The surface of the BrnT family toxin that this nanobody covers is built from β-strands, their neighbouring loops and a short stretch of helix. It mixes aromatic and aliphatic side chains with charged ones, most of them acidic.

Target sequence: MFEYDEAKSQANKEKHGIDFEEAQALWDNEYLVFKQVEINNEERFLLVGHIGELCYVAVFTMREDNIRIISVRRCRKNEKEIV

Starting nanobody: AVQLQASGGGFVQPGGSLRLSCAASGFSIRFLGTGWFRQAPGKEREFVSAISGRRGSTYYADSVKGRFTISRDNSKNTVYLQMNSLRAEDTATYYCARLLASNSSAARLERWIDVWGQGTQVTVSS

Predicted complex (target, then binder):
Amino acid sequence: MFEYDEAKSQANKEKHGIDFEEAQALWDNEYLVFKQVEINNEERFLLVGHIGELCYVAVFTMREDNIRIISVRRCRKNEKEIV
Amino acid sequence: AVQLQASGGGFVQPGGSLRLSCAASGFSIRFLGTGWFRQAPGKEREFVSAISGRRGSTYYADSVKGRFTISRDNSKNTVYLQMNSLRAEDTATYYCARLLASNSSAARLERWIDVWGQGTQVTVSS
Repeated sequence: MFEYDEAKSQANKEKHGIDFEEAQALWDNEYLVFKQVEINNEERFLLVGHIGELCYVAVFTMREDNIRIISVRRCRKNEKEIV
Repeated sequence: AVQLQASGGGFVQPGGSLRLSCAASGFSIRFLGTGWFRQAPGKEREFVSAISGRRGSTYYADSVKGRFTISRDNSKNTVYLQMNSLRAEDTATYYCARLLASNSSAARLERWIDVWGQGTQVTVSS
């Protein structure tokens, strides 16, 4: 279902206050997905959504049957207006 | 490669029923939503119904509410559209598509639709 690098998830928690386990809830709520440039023929996506009242932006890829979370951060001012 | 295959169209009398199928490959319908759209000759393509990825929330255009039901079978990676009480105005080519938005307002816009399936014809006539 979801996959991620555990060390990156912990670093994300320290830097941004959310780890990649917590971030999975973004896919359970309303969101908008943007296609980013491909890297090594792998599509990258940016998801803008909410967990409770907090707005987040997640970078992810899709691998076979899984979503791979790459990074998660809080929304910038202009990104909050999109969701 | 991501592909969607719509099927199940046909000829039916007014008041009749049909079930359309949309078989997805190259992604799981549990991650991104799927929408049904239709286009009648001489008209613009319009939104019919959508089902969101993880939660499976369903959405309908006002013109089909109460008559059409969207559903899915995750084990077959397939989305369905059950069409009941069909009317002549439902005559169109029906398409399914992968959606990049989880809400019905955004999911209608071409910007949030990234992969289209081939269409299947539905004809409702007496």

All structures and changes in binding described here come from computation, not laboratory measurement. Numbering runs sequentially along each chain rather than by an antibody scheme, and residues belong to the binder unless assigned to the target. Each mutant is compared with the baseline, the best design so far. Initially this is the starting nanobody, which cannot be placed reliably on the toxin.

The edit p.Trp112Leu, in CDR3, is predicted to be damaging. It trades a broad aromatic ring for a smaller aliphatic group, but neither version docks convincingly, so no lost contact can be identified.

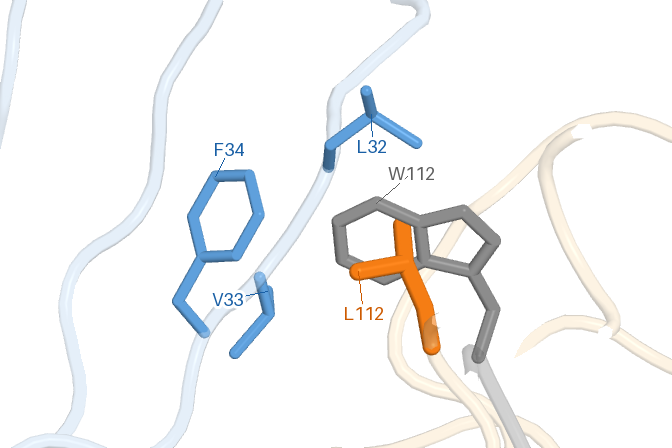
The edit p.Trp112Leu is shown with the old side chain gray, the new one orange and target Leu32, Val33 and Phe34 blue. Throughout, dashed lines are the polar contacts of just the one model drawn; the description keeps to bonds found in a majority of the models.

In the same loop, p.Asp114Gln is also predicted to be damaging. A short acid becomes a longer, neutral amide; with both poses uncertain, the effects of charge and length cannot be separated.

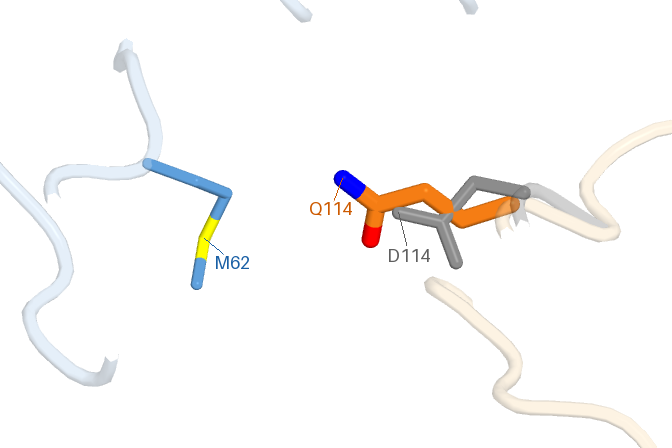
The edit p.Asp114Gln appears with target Met62, the old binder laid onto the new pose.

For p.Ser102Leu, in CDR3, the prediction is damaging. Leucine removes a hydroxyl and adds nonpolar bulk, and the binder's placement stays unresolved.

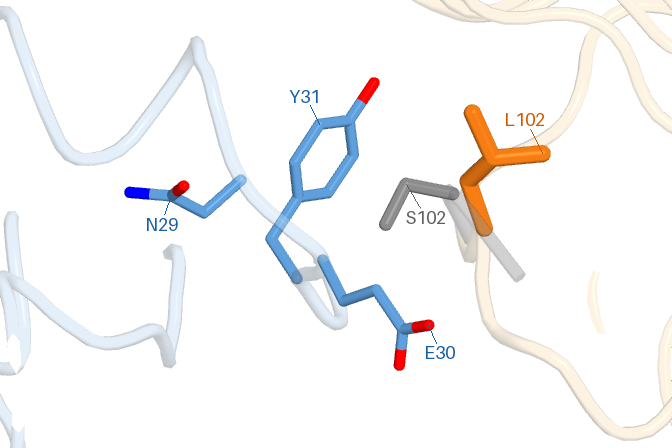
The edit p.Ser102Leu is drawn with target Asn29, Glu30 and Tyr31.

The CDR3 mutant p.Arg111Val is expected to be damaging. A long cation gives way to a short, branched hydrocarbon, but there is no dependable interface from which to read a cause.

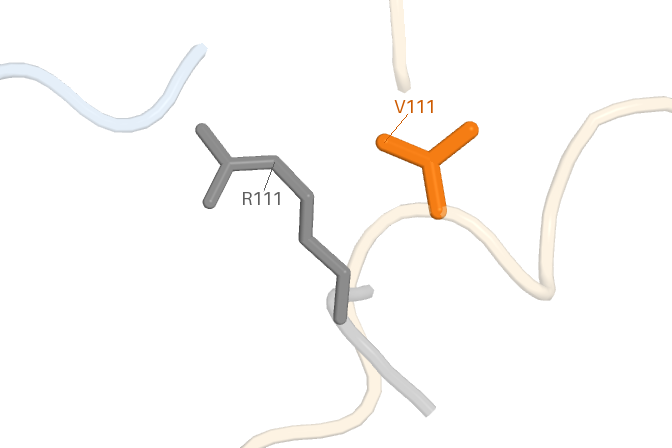
The edit p.Arg111Val is shown with the old binder laid onto the new pose and no target residue nearby.

In CDR1, p.Phe31Arg is predicted to be damaging. A nonpolar ring may serve better here than a charge, although neither pose is certain enough to show why.

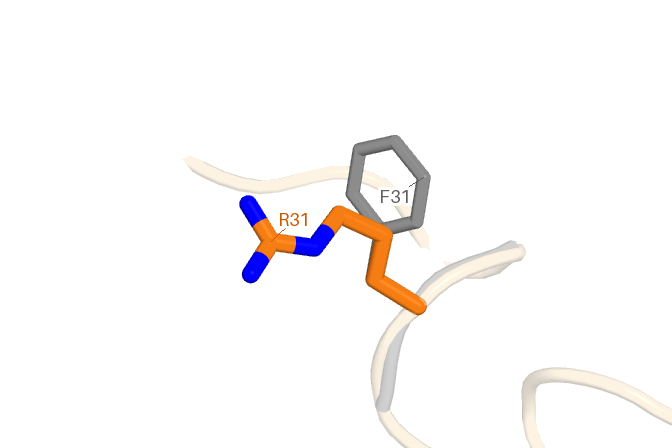
The old binder is overlaid on the new pose at p.Phe31Arg, with no target residue in range.

Back in CDR3, p.Ser102Tyr is computed to be damaging, and the docking remains doubtful. Tyrosine has a hydroxyl yet shares leucine's fate, which suggests that size is the difficulty.

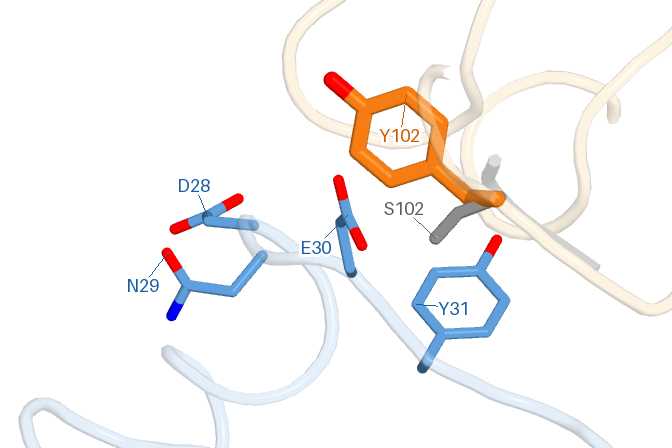
Target Asp28, Asn29, Glu30 and Tyr31 accompany p.Ser102Tyr.

The CDR2 edit p.Arg55His is predicted to be tolerated. This mutant has an interpretable pose, in which His55 rests against target Asp28 and hydrogen-bonds to it. Imidazole is a reasonable partner for a carboxylate, but brings no clear gain, and the starting design remains the baseline.

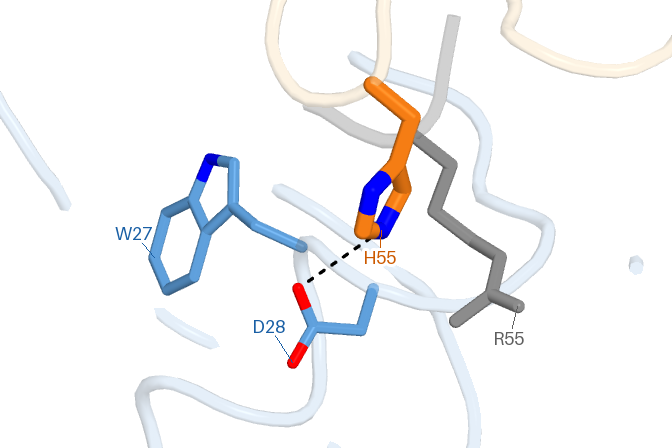
The edit p.Arg55His is shown beside target Trp27 and Asp28.

The CDR3 edit p.Asn103Ser is predicted to be advantageous. Where the baseline has no settled placement, this mutant has one, with Ser103 just grazing target Glu30. So faint a contact hardly explains the gain; the smaller side chain may instead help the loop fit. This mutant becomes the baseline.

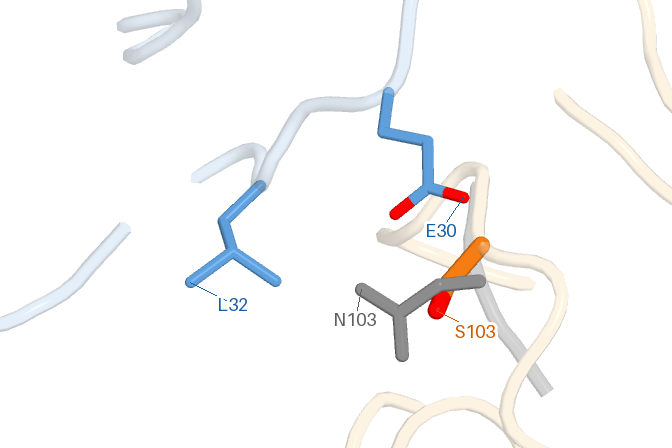
The edit p.Asn103Ser appears with target Glu30 and Leu32.

Further along CDR3, p.Ile113Val is predicted to be damaging. Neither residue makes lasting contact with the toxin, so the missing carbon may matter for packing within the nanobody.

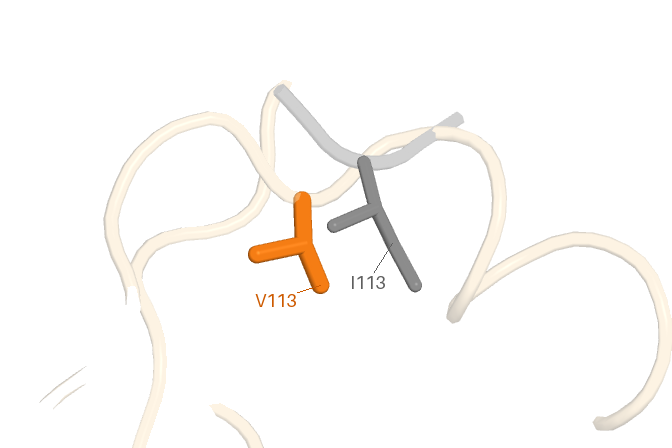
The edit p.Ile113Val is shown with no target residue close enough to draw.

For p.Arg30Ser, in CDR1, the predicted effect is neutral. Arg30 forms a salt bridge with target Asp65, whereas serine finds no regular partner. The bridge apparently adds little, as is common when water competes for both charges. The baseline keeps arginine.

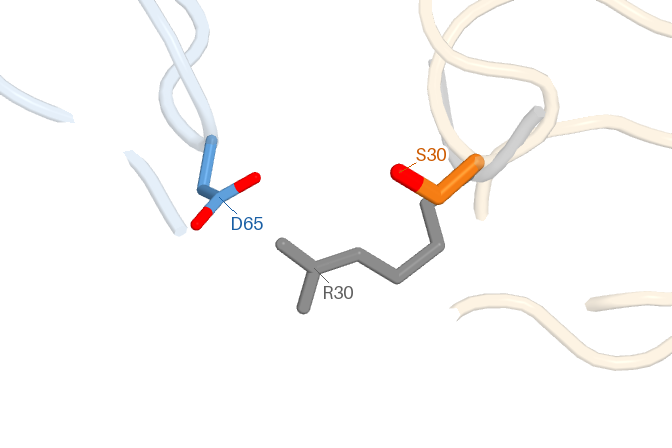
The edit p.Arg30Ser is drawn with target Asp65.

In CDR2, p.Ser52Val is predicted to be advantageous. Neither side chain consistently reaches the toxin, but contacts shift elsewhere. Binder Phe31 leaves target Asp65 and Asn66 to lie against target Phe2, and its backbone gains a hydrogen bond to target Tyr31. Binder Ser28 now meets target Asp65, while Arg55 loses its salt bridge with target Asp28. The β-branched valine may reposition the loops, giving Phe31 an aromatic neighbour in place of polar ones. The edit joins Ser103 in the baseline.

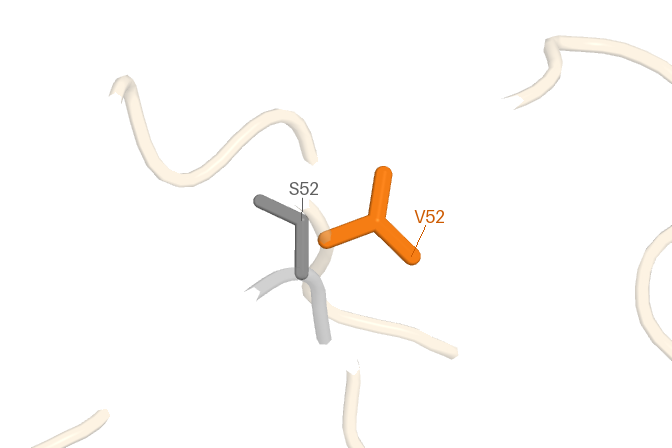
The edit p.Ser52Val appears with no target residue in range.

The CDR1 mutant p.Ser28Trp is expected to be damaging. Serine lies against target Asp65 and shares a main-chain hydrogen bond with target Glu64. Tryptophan touches both residues and still bonds to the backbone of Glu64, but the backbone-to-backbone pairing is gone. Added surface seems a poor substitute for that close approach.

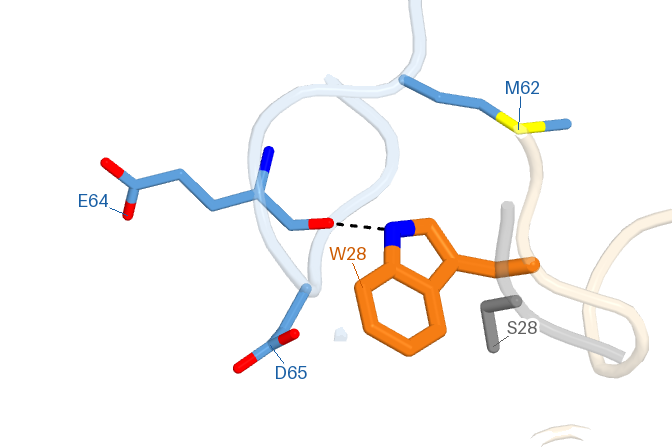
Target Met62, Glu64 and Asp65 are drawn around p.Ser28Trp.

In CDR3, p.Ala101Gly is predicted to be severely damaging. Both residues only brush target Tyr31 and Leu32. Elsewhere, however, binder Arg54 loses its hydrogen bond to the backbone of target Gln24, and Arg108 parts from target Leu32. Glycine allows many more backbone conformations, so the alanine methyl plausibly serves to hold the loop in shape.

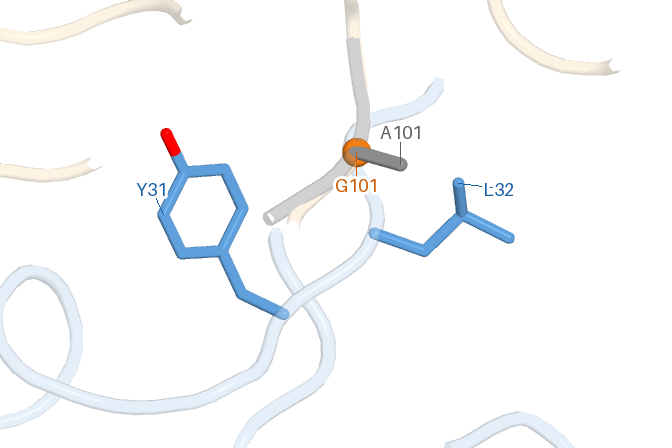
The edit p.Ala101Gly is shown with target Tyr31 and Leu32.

For p.Asp114Glu, in CDR3, the prediction is strongly damaging. Aspartate makes only glancing contact with target Lys35, yet with glutamate the binder can no longer be placed reliably. Charge is conserved, and glutamine is also unfavourable here, so the extra methylene common to both replacements is a likely cause.

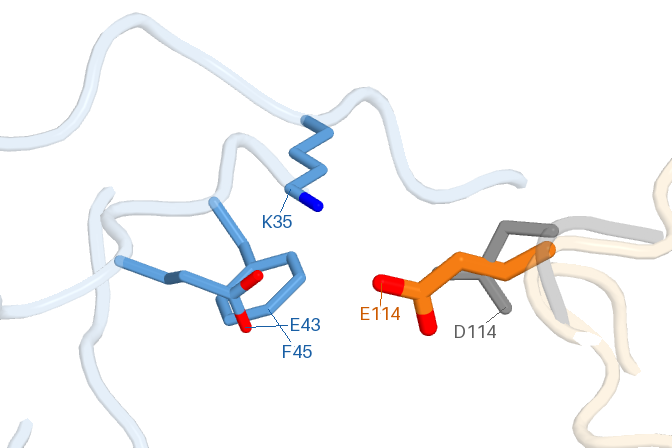
The edit p.Asp114Glu appears with target Lys35, Glu43 and Phe45.

The CDR3 edit p.Ser102Trp is computed to be severely damaging. In the baseline, serine nestles against target Tyr31, pairs with it backbone to backbone, and hydrogen-bonds to the main chain of target Asn29. With tryptophan, no trustworthy pose remains. Taken with leucine and tyrosine, this suggests that the two chains approach too closely to admit a large side chain.

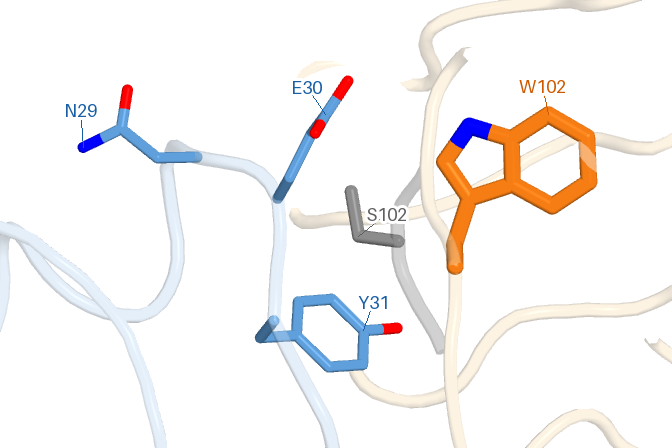
The edit p.Ser102Trp is drawn with target Asn29, Glu30 and Tyr31.

In the same loop, p.Glu110Pro is predicted to be advantageous. Neither residue holds a contact with the toxin, but the interface adjusts. The backbone of binder Gly26 gains a hydrogen bond to target Glu64, and Ser28 moves from target Asp65 to target Met62 while pairing with the main chain of target Arg63. Hydrogen bonds from the backbones of binder Phe31 and Ser104, to target Tyr31 and Glu30 respectively, disappear. Proline may stiffen CDR3 usefully, and removing a negative charge may suit this acidic surface. The edit is carried into the baseline.

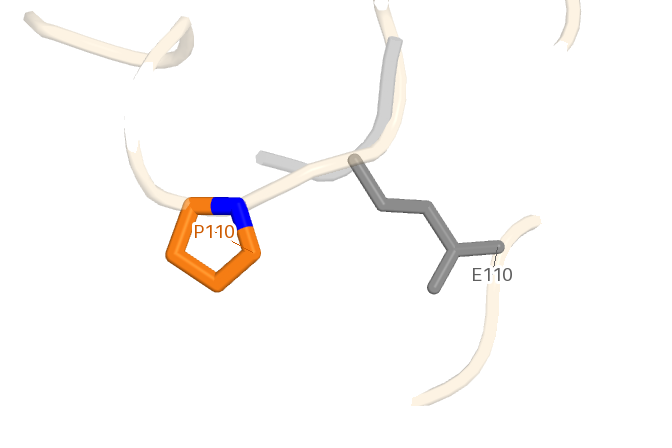
The edit p.Glu110Pro is shown with the old binder overlaid on the new pose and no target residue nearby.

In CDR2, p.Arg55Lys is predicted to be tolerated. Lysine leans on target Asp28 just as arginine does. Together with the histidine mutant, this implies some latitude among side chains that can donate hydrogen bonds. The baseline is unchanged.

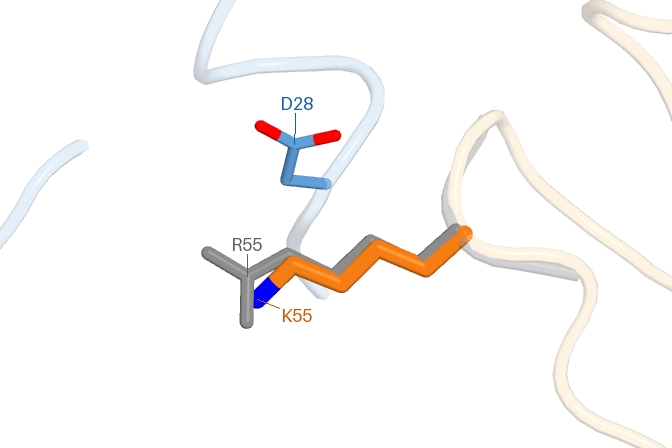
The edit p.Arg55Lys appears beside target Asp28.

The best design overall combines p.Ser52Val, p.Asn103Ser and p.Glu110Pro. Its predicted binding is far better than that of the starting nanobody, and its interface is modelled with confidence.

Final sequence: AVQLQASGGGFVQPGGSLRLSCAASGFSIRFLGTGWFRQAPGKEREFVSAIVGRRGSTYYADSVKGRFTISRDNSKNTVYLQMNSLRAEDTATYYCARLLASSSSAARLPRWIDVWGQGTQVTVSS

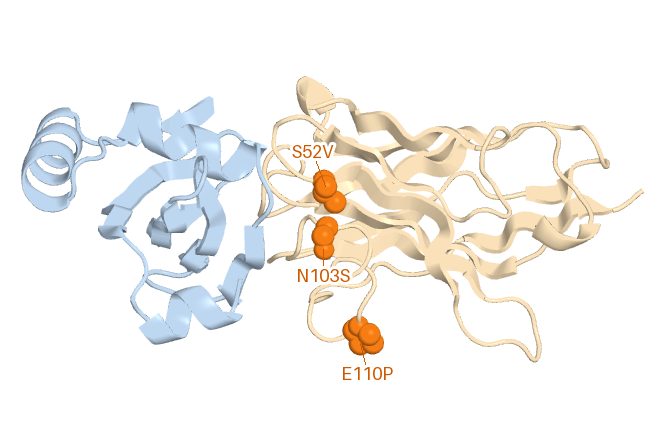
The whole final complex shows the target in pale blue, the binder in pale orange and the side chains that differ from the start as orange spheres.

Against this target, the predictions favour nonpolar packing framed by backbone hydrogen bonds. In CDR3, Leu100 and Ser102 pair with the main chain of target Val33 and Tyr31, while Trp112 covers target Leu32 and Phe34. In CDR1, Ser28 pairs with target Arg63, Phe27 meets target Met62, Phe31 lies against target Met1, Phe2 and Ile67, and binder Leu32 contacts target Val33, Phe45 and Met62. Two arginines, neither tested by an edit, answer the acids: Arg54 bridges to target Asp28, and Arg98 to target Glu43.

The preferred binder accordingly keeps aromatic rings at positions 31 and 112 and small serines at 28 and 102, with more freedom at 30 and 55. It also carries Val52, Ser103 and Pro110, which touch the toxin little or not at all and probably act through loop shape. The predictions argue against bulk at 28 or 102, glycine at 101, valine at 111 or 113, and lengthening Asp114, even though that acid sits near the like charge of target Glu43.